The target was a helix-turn-helix family protein from Francisella.

Target sequence: MGITKLTKEFIETRMAELKIKQSHIVSQTGNSKSAISNWVNGVSEPKGQELFRFLKALKLSLIDGEIVKNDYAGIEVPVISTSELNSKSIVDATDSYATREKDVEFIISVNTHNFLFPFGSKLYIKRFNGKEDFKNNMFVVVEDDNKKLKIAKLTFFNESYYISHNSDLTAVELKNIKYKISLVKL

Starting binder: GVEVRPHYFEEGDYVDIYLPGNLDNPVDPADLSDEDLEKVLAFLKQDFPDVYERMVEYLRRYRRR

In silico complex, binder last:
């Protein structure tokens, strides 16, 4: 099972398991001796790409927000934050996230307050396959003409499909809905 | 944090709740920590209000503190 935080005890145990010393981690990551010492001793935490390289040197992976000991823990998918929804499309995503959840196309990471979903949550997005996937009141993700993403609730009412966004209903055809929200990590 | 999978049914929506890294075994909401439960309830109140109402009643009956 994985952990959600690197501790000095966990890191030292892992180094002992691998029979490696801090100098090996320095050589594998390209980070300074002082940075590696601070991370191993819990003085500071690696972030971003430094975290990825540090975990790789310890033969660890970050999967579904947990640190695990294996090489085949999941697949990497693009991430778009809610602060970027009006300015980026999926193809412009620069961040990635590793997951074991099957058939995930991308992640929406909620980093704005007062968003439809809680701050700090991650939305796991899968392809919407039309009527076979339809369930009344489900959350979907639509692309506009500029490939920008919008989250909406999909309803069937009076023989038509509608998406709702901030209480405004817009008629839609199912073929124009590309994605659904399948899982929420809080 | 905990992970929530919504399921949509004509007679009422429902959610499975999972501890991190274990998507095979949903947990009983009555057994969640206070912190995780607060997050789940806030989410449900906002996005699944009918599930929220049923969850509050369930917790009233079955949660021990």
């Amino acid at each position: 099972m994985g952990i959600t935080k690197l501790t000095k005890e966990f890191i030292e145990t892992r180094m002992a398991e691998l029979k490696i010393k801090q100098s090996h981690i320095v050589s594998q990551t390209g980070n300074s001796k002082s940075a590696i010492s601070n991370w191993v001793n819990g003085v500071s935490e690696p972030k971003g790409q430094e975290l990825f390289r540090f975990l790789k040197a310890l033969k660890l992976s970050l999967i579904d927000g947990e640190i695990v000991k294996n090489d085949y823990a999941g697949i990497e998918v693009p991430v778009i934050s809610t602060s970027e929804l009006n300015s980026k499309s999926i193809v412009d995503a620069t961040d990635s996230y590793a997951t074991r959840e099957k058939d995930v196309e991308f992640i929406i990471s909620v980093n704005t307050h007062n968003f439809l979903f809680p701050f700090g949550s991650k939305l796991y997005i899968k392809r919407f396959n039309g009527k076979e996937d339809f369930k009344n009141n489900m959350f979907v993700v639509v692309e506009d003409d500029n490939k920008k993403l919008k989250i909406a609730k999909l309803t069937f009412f009076n023989e038509s499909y509608y998406i709702s966004h901030n209480s405004d209903l817009t008629a839609v055809e199912l073929k124009n809905i590309k994605y659904k929200i399948s899982l929420v990590k809080l | 944090g905990v992970e929530v999978r919504p399921h949509y049914f004509e007679e009422g929506d429902y959610v499975d709740i999972y501890l991190p890294g274990n998507l095979d075994n949903p947990v009983d909401p009555a057994d969640l920590s206070d912190e995780d439960l607060e997050k789940v309830l806030a989410f449900l109140k906002q996005d699944f209000p009918d599930v929220y109402e049923r969850m509050v009643e369930y917790l009233r009956r079955y949660r021990r503190r």

All structures and binding outcomes described here were computed, and none was measured.

The Phe43Trp variant's predicted affinity for the target increased. In the binder's first helix, Phe43 had rested against target Phe117, Pro118, Val184 and Leu186. Tryptophan kept those contacts, reached target Phe139 and formed a hydrogen bond to the backbone of target Leu116. The larger ring, with its NH donor, probably suited a hydrophobic patch edged by exposed backbone. This design became the parent.

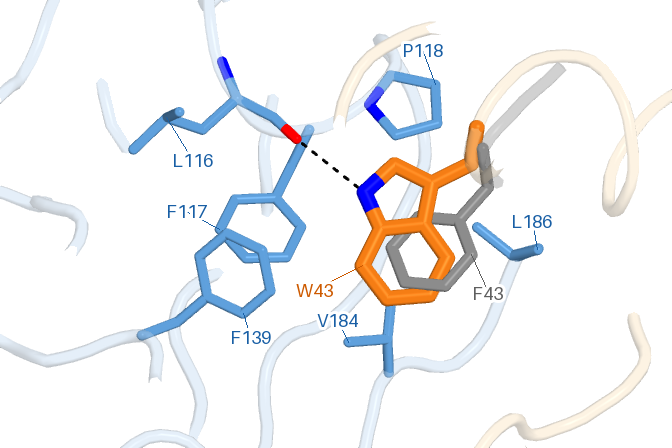
Phe43Trp beside target Leu116, Phe117, Pro118, Phe139, Val184 and Leu186, with the old binder laid onto the new pose, the old side chain gray, the new one orange and target residues blue. Throughout, dashed lines are the polar contacts of just the one model drawn; the discussion ignores those that don't recur across predictions.

With Glu3Tyr and Pro6Leu, modelled binding came out stronger than for the parent. Both lay in the binder's first strand. Tyr3 gave up the glutamate's salt bridge to target Lys185 and hydrogen bond to target Tyr124, but packed against both residues and hydrogen-bonded to target Tyr97 and the backbone of Asp64 and Gly65. Leu6 reached target Phe139, whereas proline had only grazed target Ser182. Removing an acid near target Asp64 and adding hydrophobic contact could each have helped, and both substitutions were carried forward.

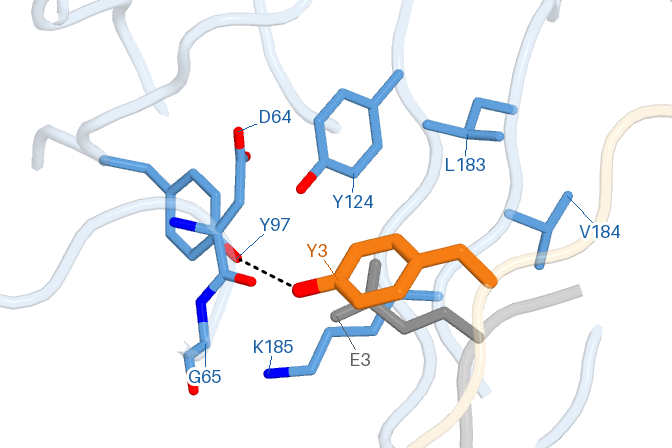
Glu3Tyr among target Asp64, Gly65, Tyr97, Tyr124, Leu183 and Lys185.

With Asp24Glu, the binder was predicted to hold the target more firmly. Neither acid at this loop position made lasting contact with the target, so the contacts did not explain the gain. Glu24 was kept in the parent.

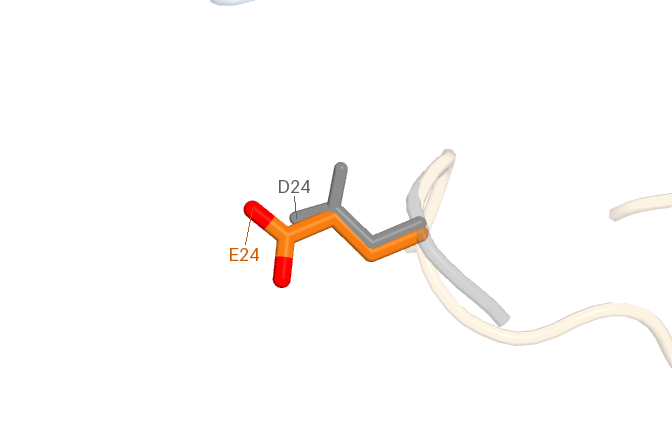
Asp24Glu, with no target residue near enough to be drawn.

The model estimated that Arg5His with Tyr8Phe greatly diminished binding, and no reliable complex emerged. In the parent, Arg5 on the first strand formed a salt bridge with target Glu101 and lay against target Leu183, while Tyr8, in the following loop, touched target Lys135, Asn137 and Met138. Histidine is shorter and mostly uncharged, and phenylalanine lacks a hydroxyl for those partly polar surroundings. Either change could have been responsible, and both were dropped.

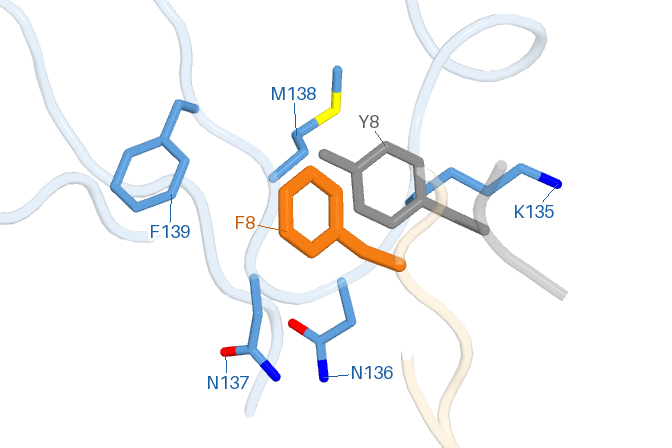
Tyr8Phe near target Lys135, Asn137, Met138 and Phe139.

The computed affinity of the variant carrying Asp47Gln and Leu59Ala increased. Asp47, in the first helix, had packed against target Phe139. Glutamine kept that contact, added target Leu116 and hydrogen-bonded to the backbone of target Phe115. A neutral amide plausibly suited this hydrophobic edge better than a carboxylate. Position 59, in the second helix, had no stable target contact before or after, but its contribution could not be separated out. The pair went into the parent.

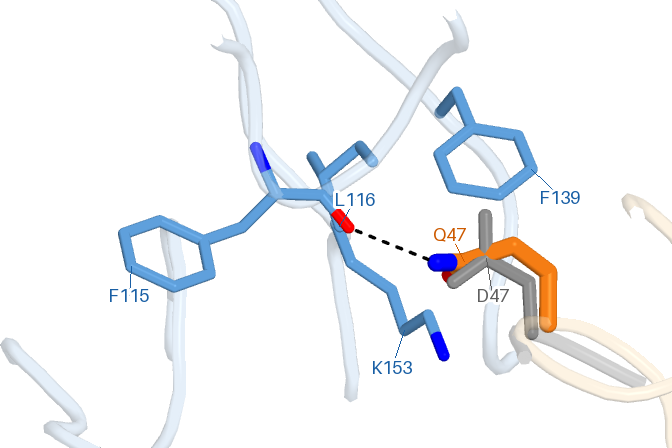
Asp47Gln with target Phe115, Leu116, Phe139 and Lys153.

With Gln46Arg and Arg64Pro, predicted binding was about equal to the parent's. Arg46, in the first helix, preserved glutamine's hydrogen bond to the backbone of target Phe115 and also packed against that residue. Binder position 64, near the C-terminus, stayed clear of the interface. Arginine seemed able to fill glutamine's role without evident advantage, and the parent was retained.

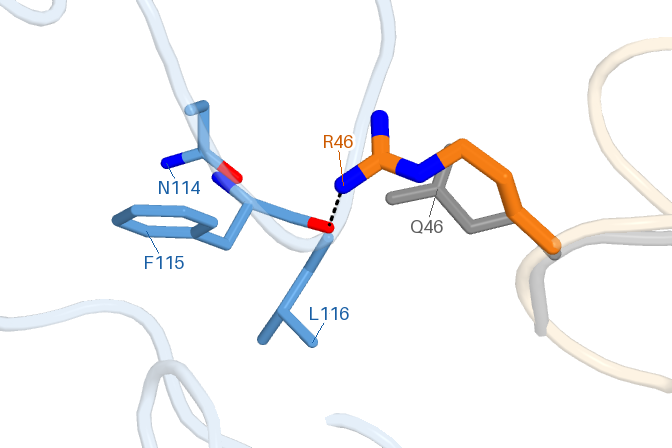
Gln46Arg beside target Asn114, Phe115 and Leu116.

With Val4Gln and Arg5Met, the binder was predicted to hold the target far less firmly, and it could not be placed with confidence. Val4 had paired backbone to backbone with target Val184, its side chain against target Leu186. Glutamine put a polar group there and removed the branching that favors a strand, while methionine could not reproduce the salt bridge from Arg5 to target Glu101. This was another large loss involving Arg5, though again alongside a second substitution. Neither was kept.

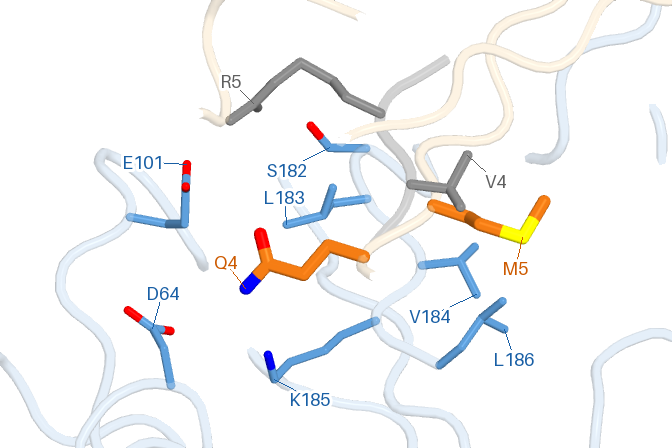
Val4Gln and Arg5Met with target Asp64, Glu101 and the stretch from Ser182 to Leu186.

Tyr3Pro with Val4Glu was estimated to diminish binding sharply, leaving no trustworthy pose. Tyr3 had bonded to target Asp64, Gly65 and Tyr97, and Val4 had supported the pairing with target Val184. Proline lacks a backbone NH and tends to disrupt strands, while glutamate would bring a charge next to target Leu186. Either might have undone the pairing, and the design was set aside.

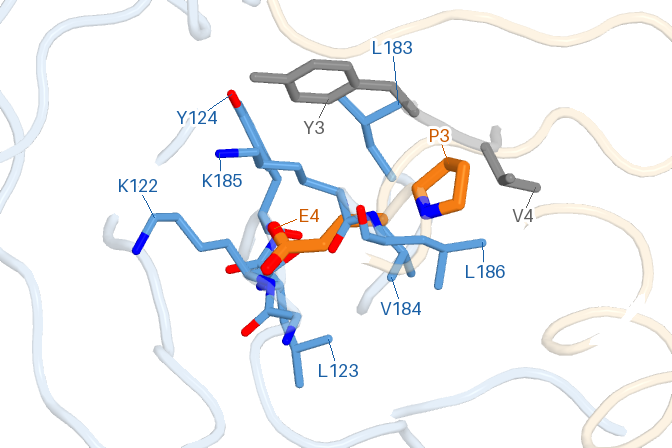
Tyr3Pro and Val4Glu, with the variant laid onto the earlier design's pose, near target Tyr124 and Leu183 to Leu186.

The Phe48Asn variant's predicted affinity was essentially maintained. Phe48, in the loop after the first helix, had leaned on target Phe139, whereas asparagine had no persistent partner. Binder Leu6 also lost its contacts with target Phe139 and Ser182, but binder Tyr3 and Tyr18 gained contact with target Leu183, and Arg5 bonded to the backbone of target Ser182. These shifts may have offset the loss of the ring. The parent kept Phe48.

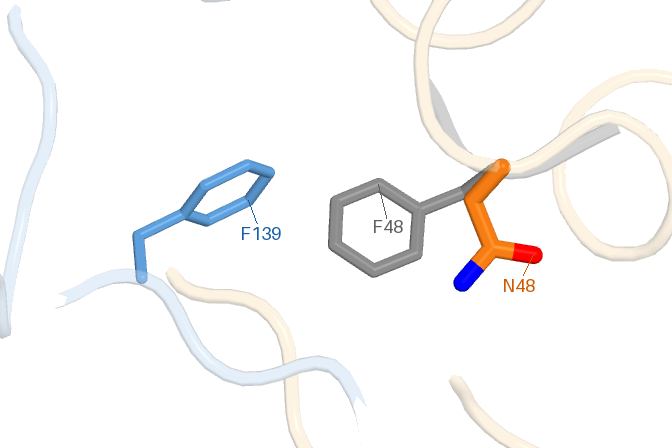
Phe48Asn next to target Phe139.

With Tyr3Leu and Tyr18Phe, modelled binding came out level with the parent's. Leu3 lost the tyrosine's hydrogen bonds but still packed against target Tyr124 and Lys185, and added target Leu183. Position 18, in the second strand, only brushed target Leu183 with either ring. This suggested that packing at position 3 could do much of the work without a hydroxyl. Neither substitution was adopted.

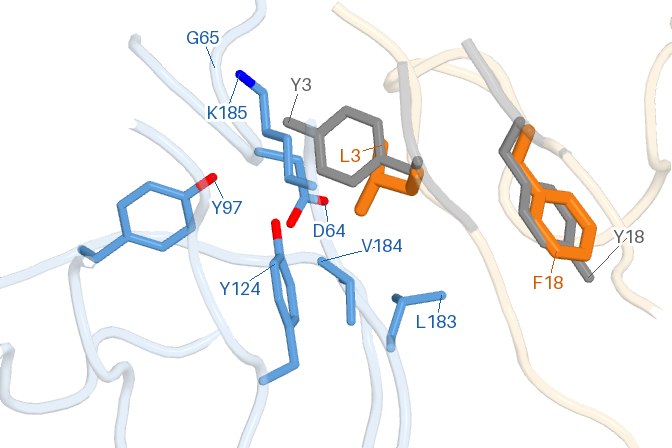
Tyr3Leu and Tyr18Phe, with target Asp64, Gly65, Tyr97, Tyr124, Leu183 and Lys185.

With Ile17Pro, the binder was expected to hold the target less firmly. Neither residue at this second-strand position had sustained contact with the target. Proline may have distorted the binder's own sheet, an indirect effect consistent with binder Val2 losing its packing against target Leu186, although Tyr3 gained contact with target Leu183. Ile17 stayed.

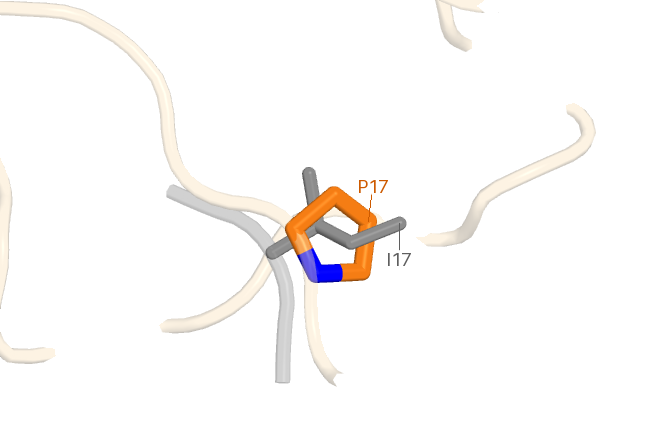
Ile17Pro, with no target residue within drawing range.

The model estimated that Val2Ile made little difference to binding. Both residues, at the start of the first strand, paired with the backbone of target Leu186 and packed against it. Isoleucine is also branched and hydrophobic, and its extra carbon found no new partner. The parent was unchanged.

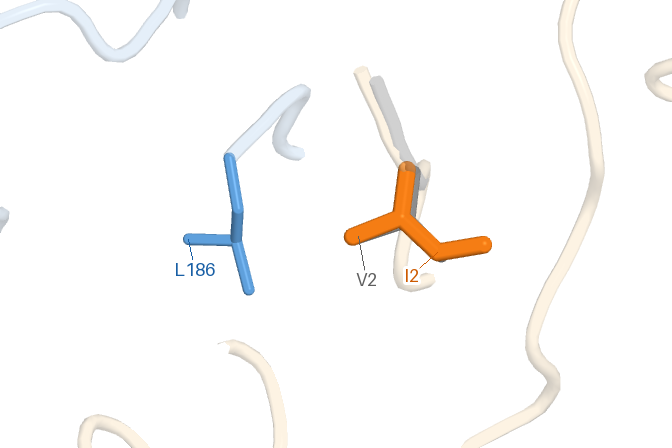
Val2Ile against target Leu186.

The Gln47Phe variant's computed affinity decreased. Phenylalanine still packed against target Leu116 and Phe139, but could not supply glutamine's hydrogen bond to the backbone of target Phe115. Together with the earlier aspartate, this suggested that the position favored a neutral hydrogen-bond donor over either an acid or a purely hydrophobic ring. Gln47 was retained.

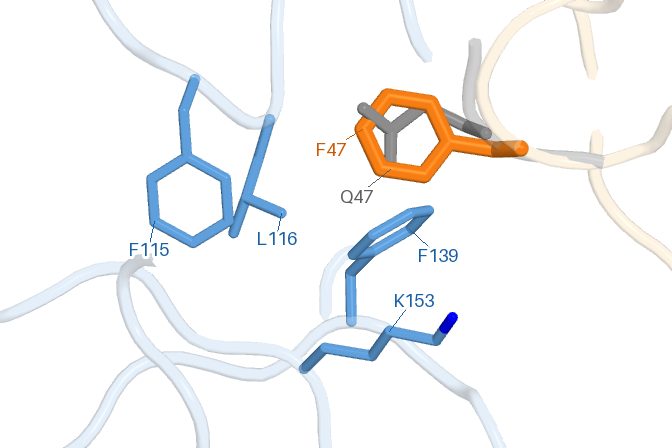
Gln47Phe among target Phe115, Leu116, Phe139 and Lys153.

With Gly1Asp and Tyr3Arg, predicted binding came out much the same as for the parent. The N-terminal aspartate settled against target Lys185, which glycine had scarcely reached. Arg3 lost the bond to target Gly65, but hydrogen-bonded to target Tyr97, Tyr124 and the backbone of Asp64, and packed against target Tyr124, Val184 and Lys185. Its long chain and polar tip appeared to stand in for tyrosine. Neither substitution was carried forward.

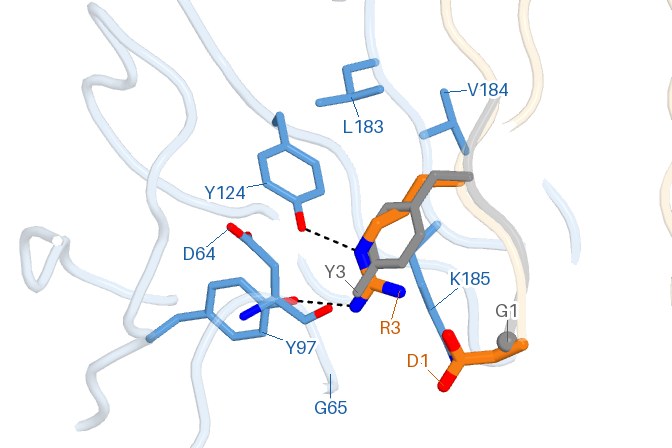
Tyr3Arg and Gly1Asp, with target Asp64, Gly65, Tyr97, Tyr124, Val184 and Lys185.

With Tyr3Asp, the binder was predicted to hold the target much less firmly. Aspartate formed a salt bridge with target Lys185 but lost the contacts with target Asp64, Gly65, Tyr97 and Tyr124. The binder loop containing Pro20, Gly21 and Leu23 also lost its contacts with target Asp64 and Gly65. Glutamate, tyrosine, leucine and arginine had all reached target Tyr124 from this position, so aspartate was probably too short, and its charge may have been unwelcome near target Asp64. The parent kept Tyr3.

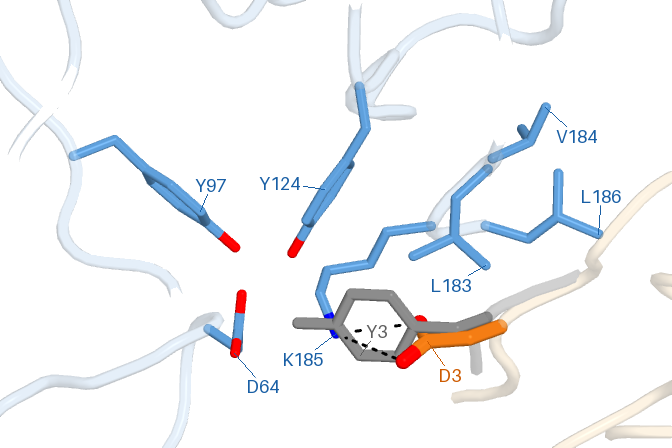
Tyr3Asp near target Asp64, Tyr97, Tyr124 and Lys185.

Lys45Arg was estimated to leave binding about the same. This position in the first helix made no steady contact with the target in either form, and the substitution preserved its charge. Neighboring binder Gln46 lost its hydrogen bond to target Phe115 at no apparent cost. Lys45 was retained.

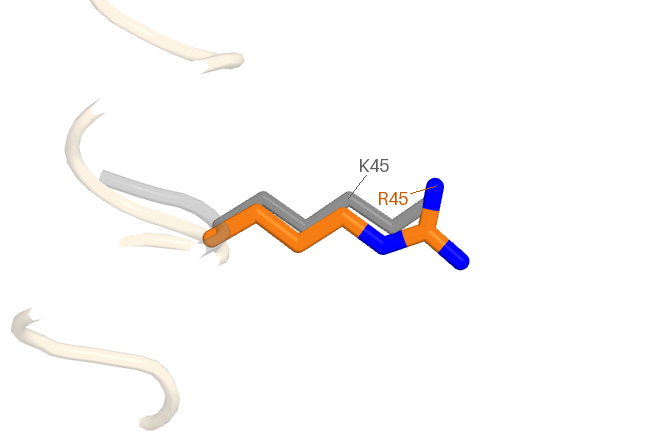
Lys45Arg, with no target residue close enough to appear.

The best design overall was therefore the parent carrying Glu3Tyr, Pro6Leu, Asp24Glu, Phe43Trp, Asp47Gln and Leu59Ala. Its predicted binding was far stronger than that of the starting binder, and its interface was modelled with confidence.

Final binder: GVYVRLHYFEEGDYVDIYLPGNLENPVDPADLSDEDLEKVLAWLKQQFPDVYERMVEYARRYRRR

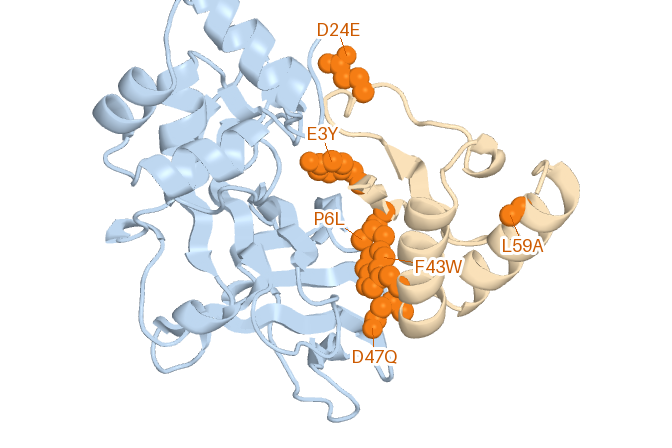
The whole final complex, with the target pale blue, the binder pale orange and the side chains that differ from the start as orange spheres.

The predictions favored a binder whose first strand paired with target Ser182 to Leu186 through the backbone at positions 2, 4 and 6. They supported valine or isoleucine at position 2 and valine at 4 against target Leu186, with leucine at 6 toward target Phe139. Position 3 appeared to need enough length to reach target Tyr124, and tyrosine, leucine and arginine were all accommodated. Arg5, facing target Glu101, and Tyr8, by target Lys135, Asn137 and Met138, looked worth keeping, although they and Val4 were only ever changed in paired substitutions.

On the first helix, the predictions favored tryptophan at 43 and glutamine at 47, each combining contact with the hydrophobic patch around target Phe139 with a hydrogen bond to target backbone. Binder positions 45, 46 and 48 tolerated the changes tried, and glutamate was preferred at 24 for no evident reason. The predictions argued against proline in the binder's strands, aspartate at position 3, polar or acidic replacements for Val4, and hydrophobic bulk at 47 at the expense of its hydrogen bond.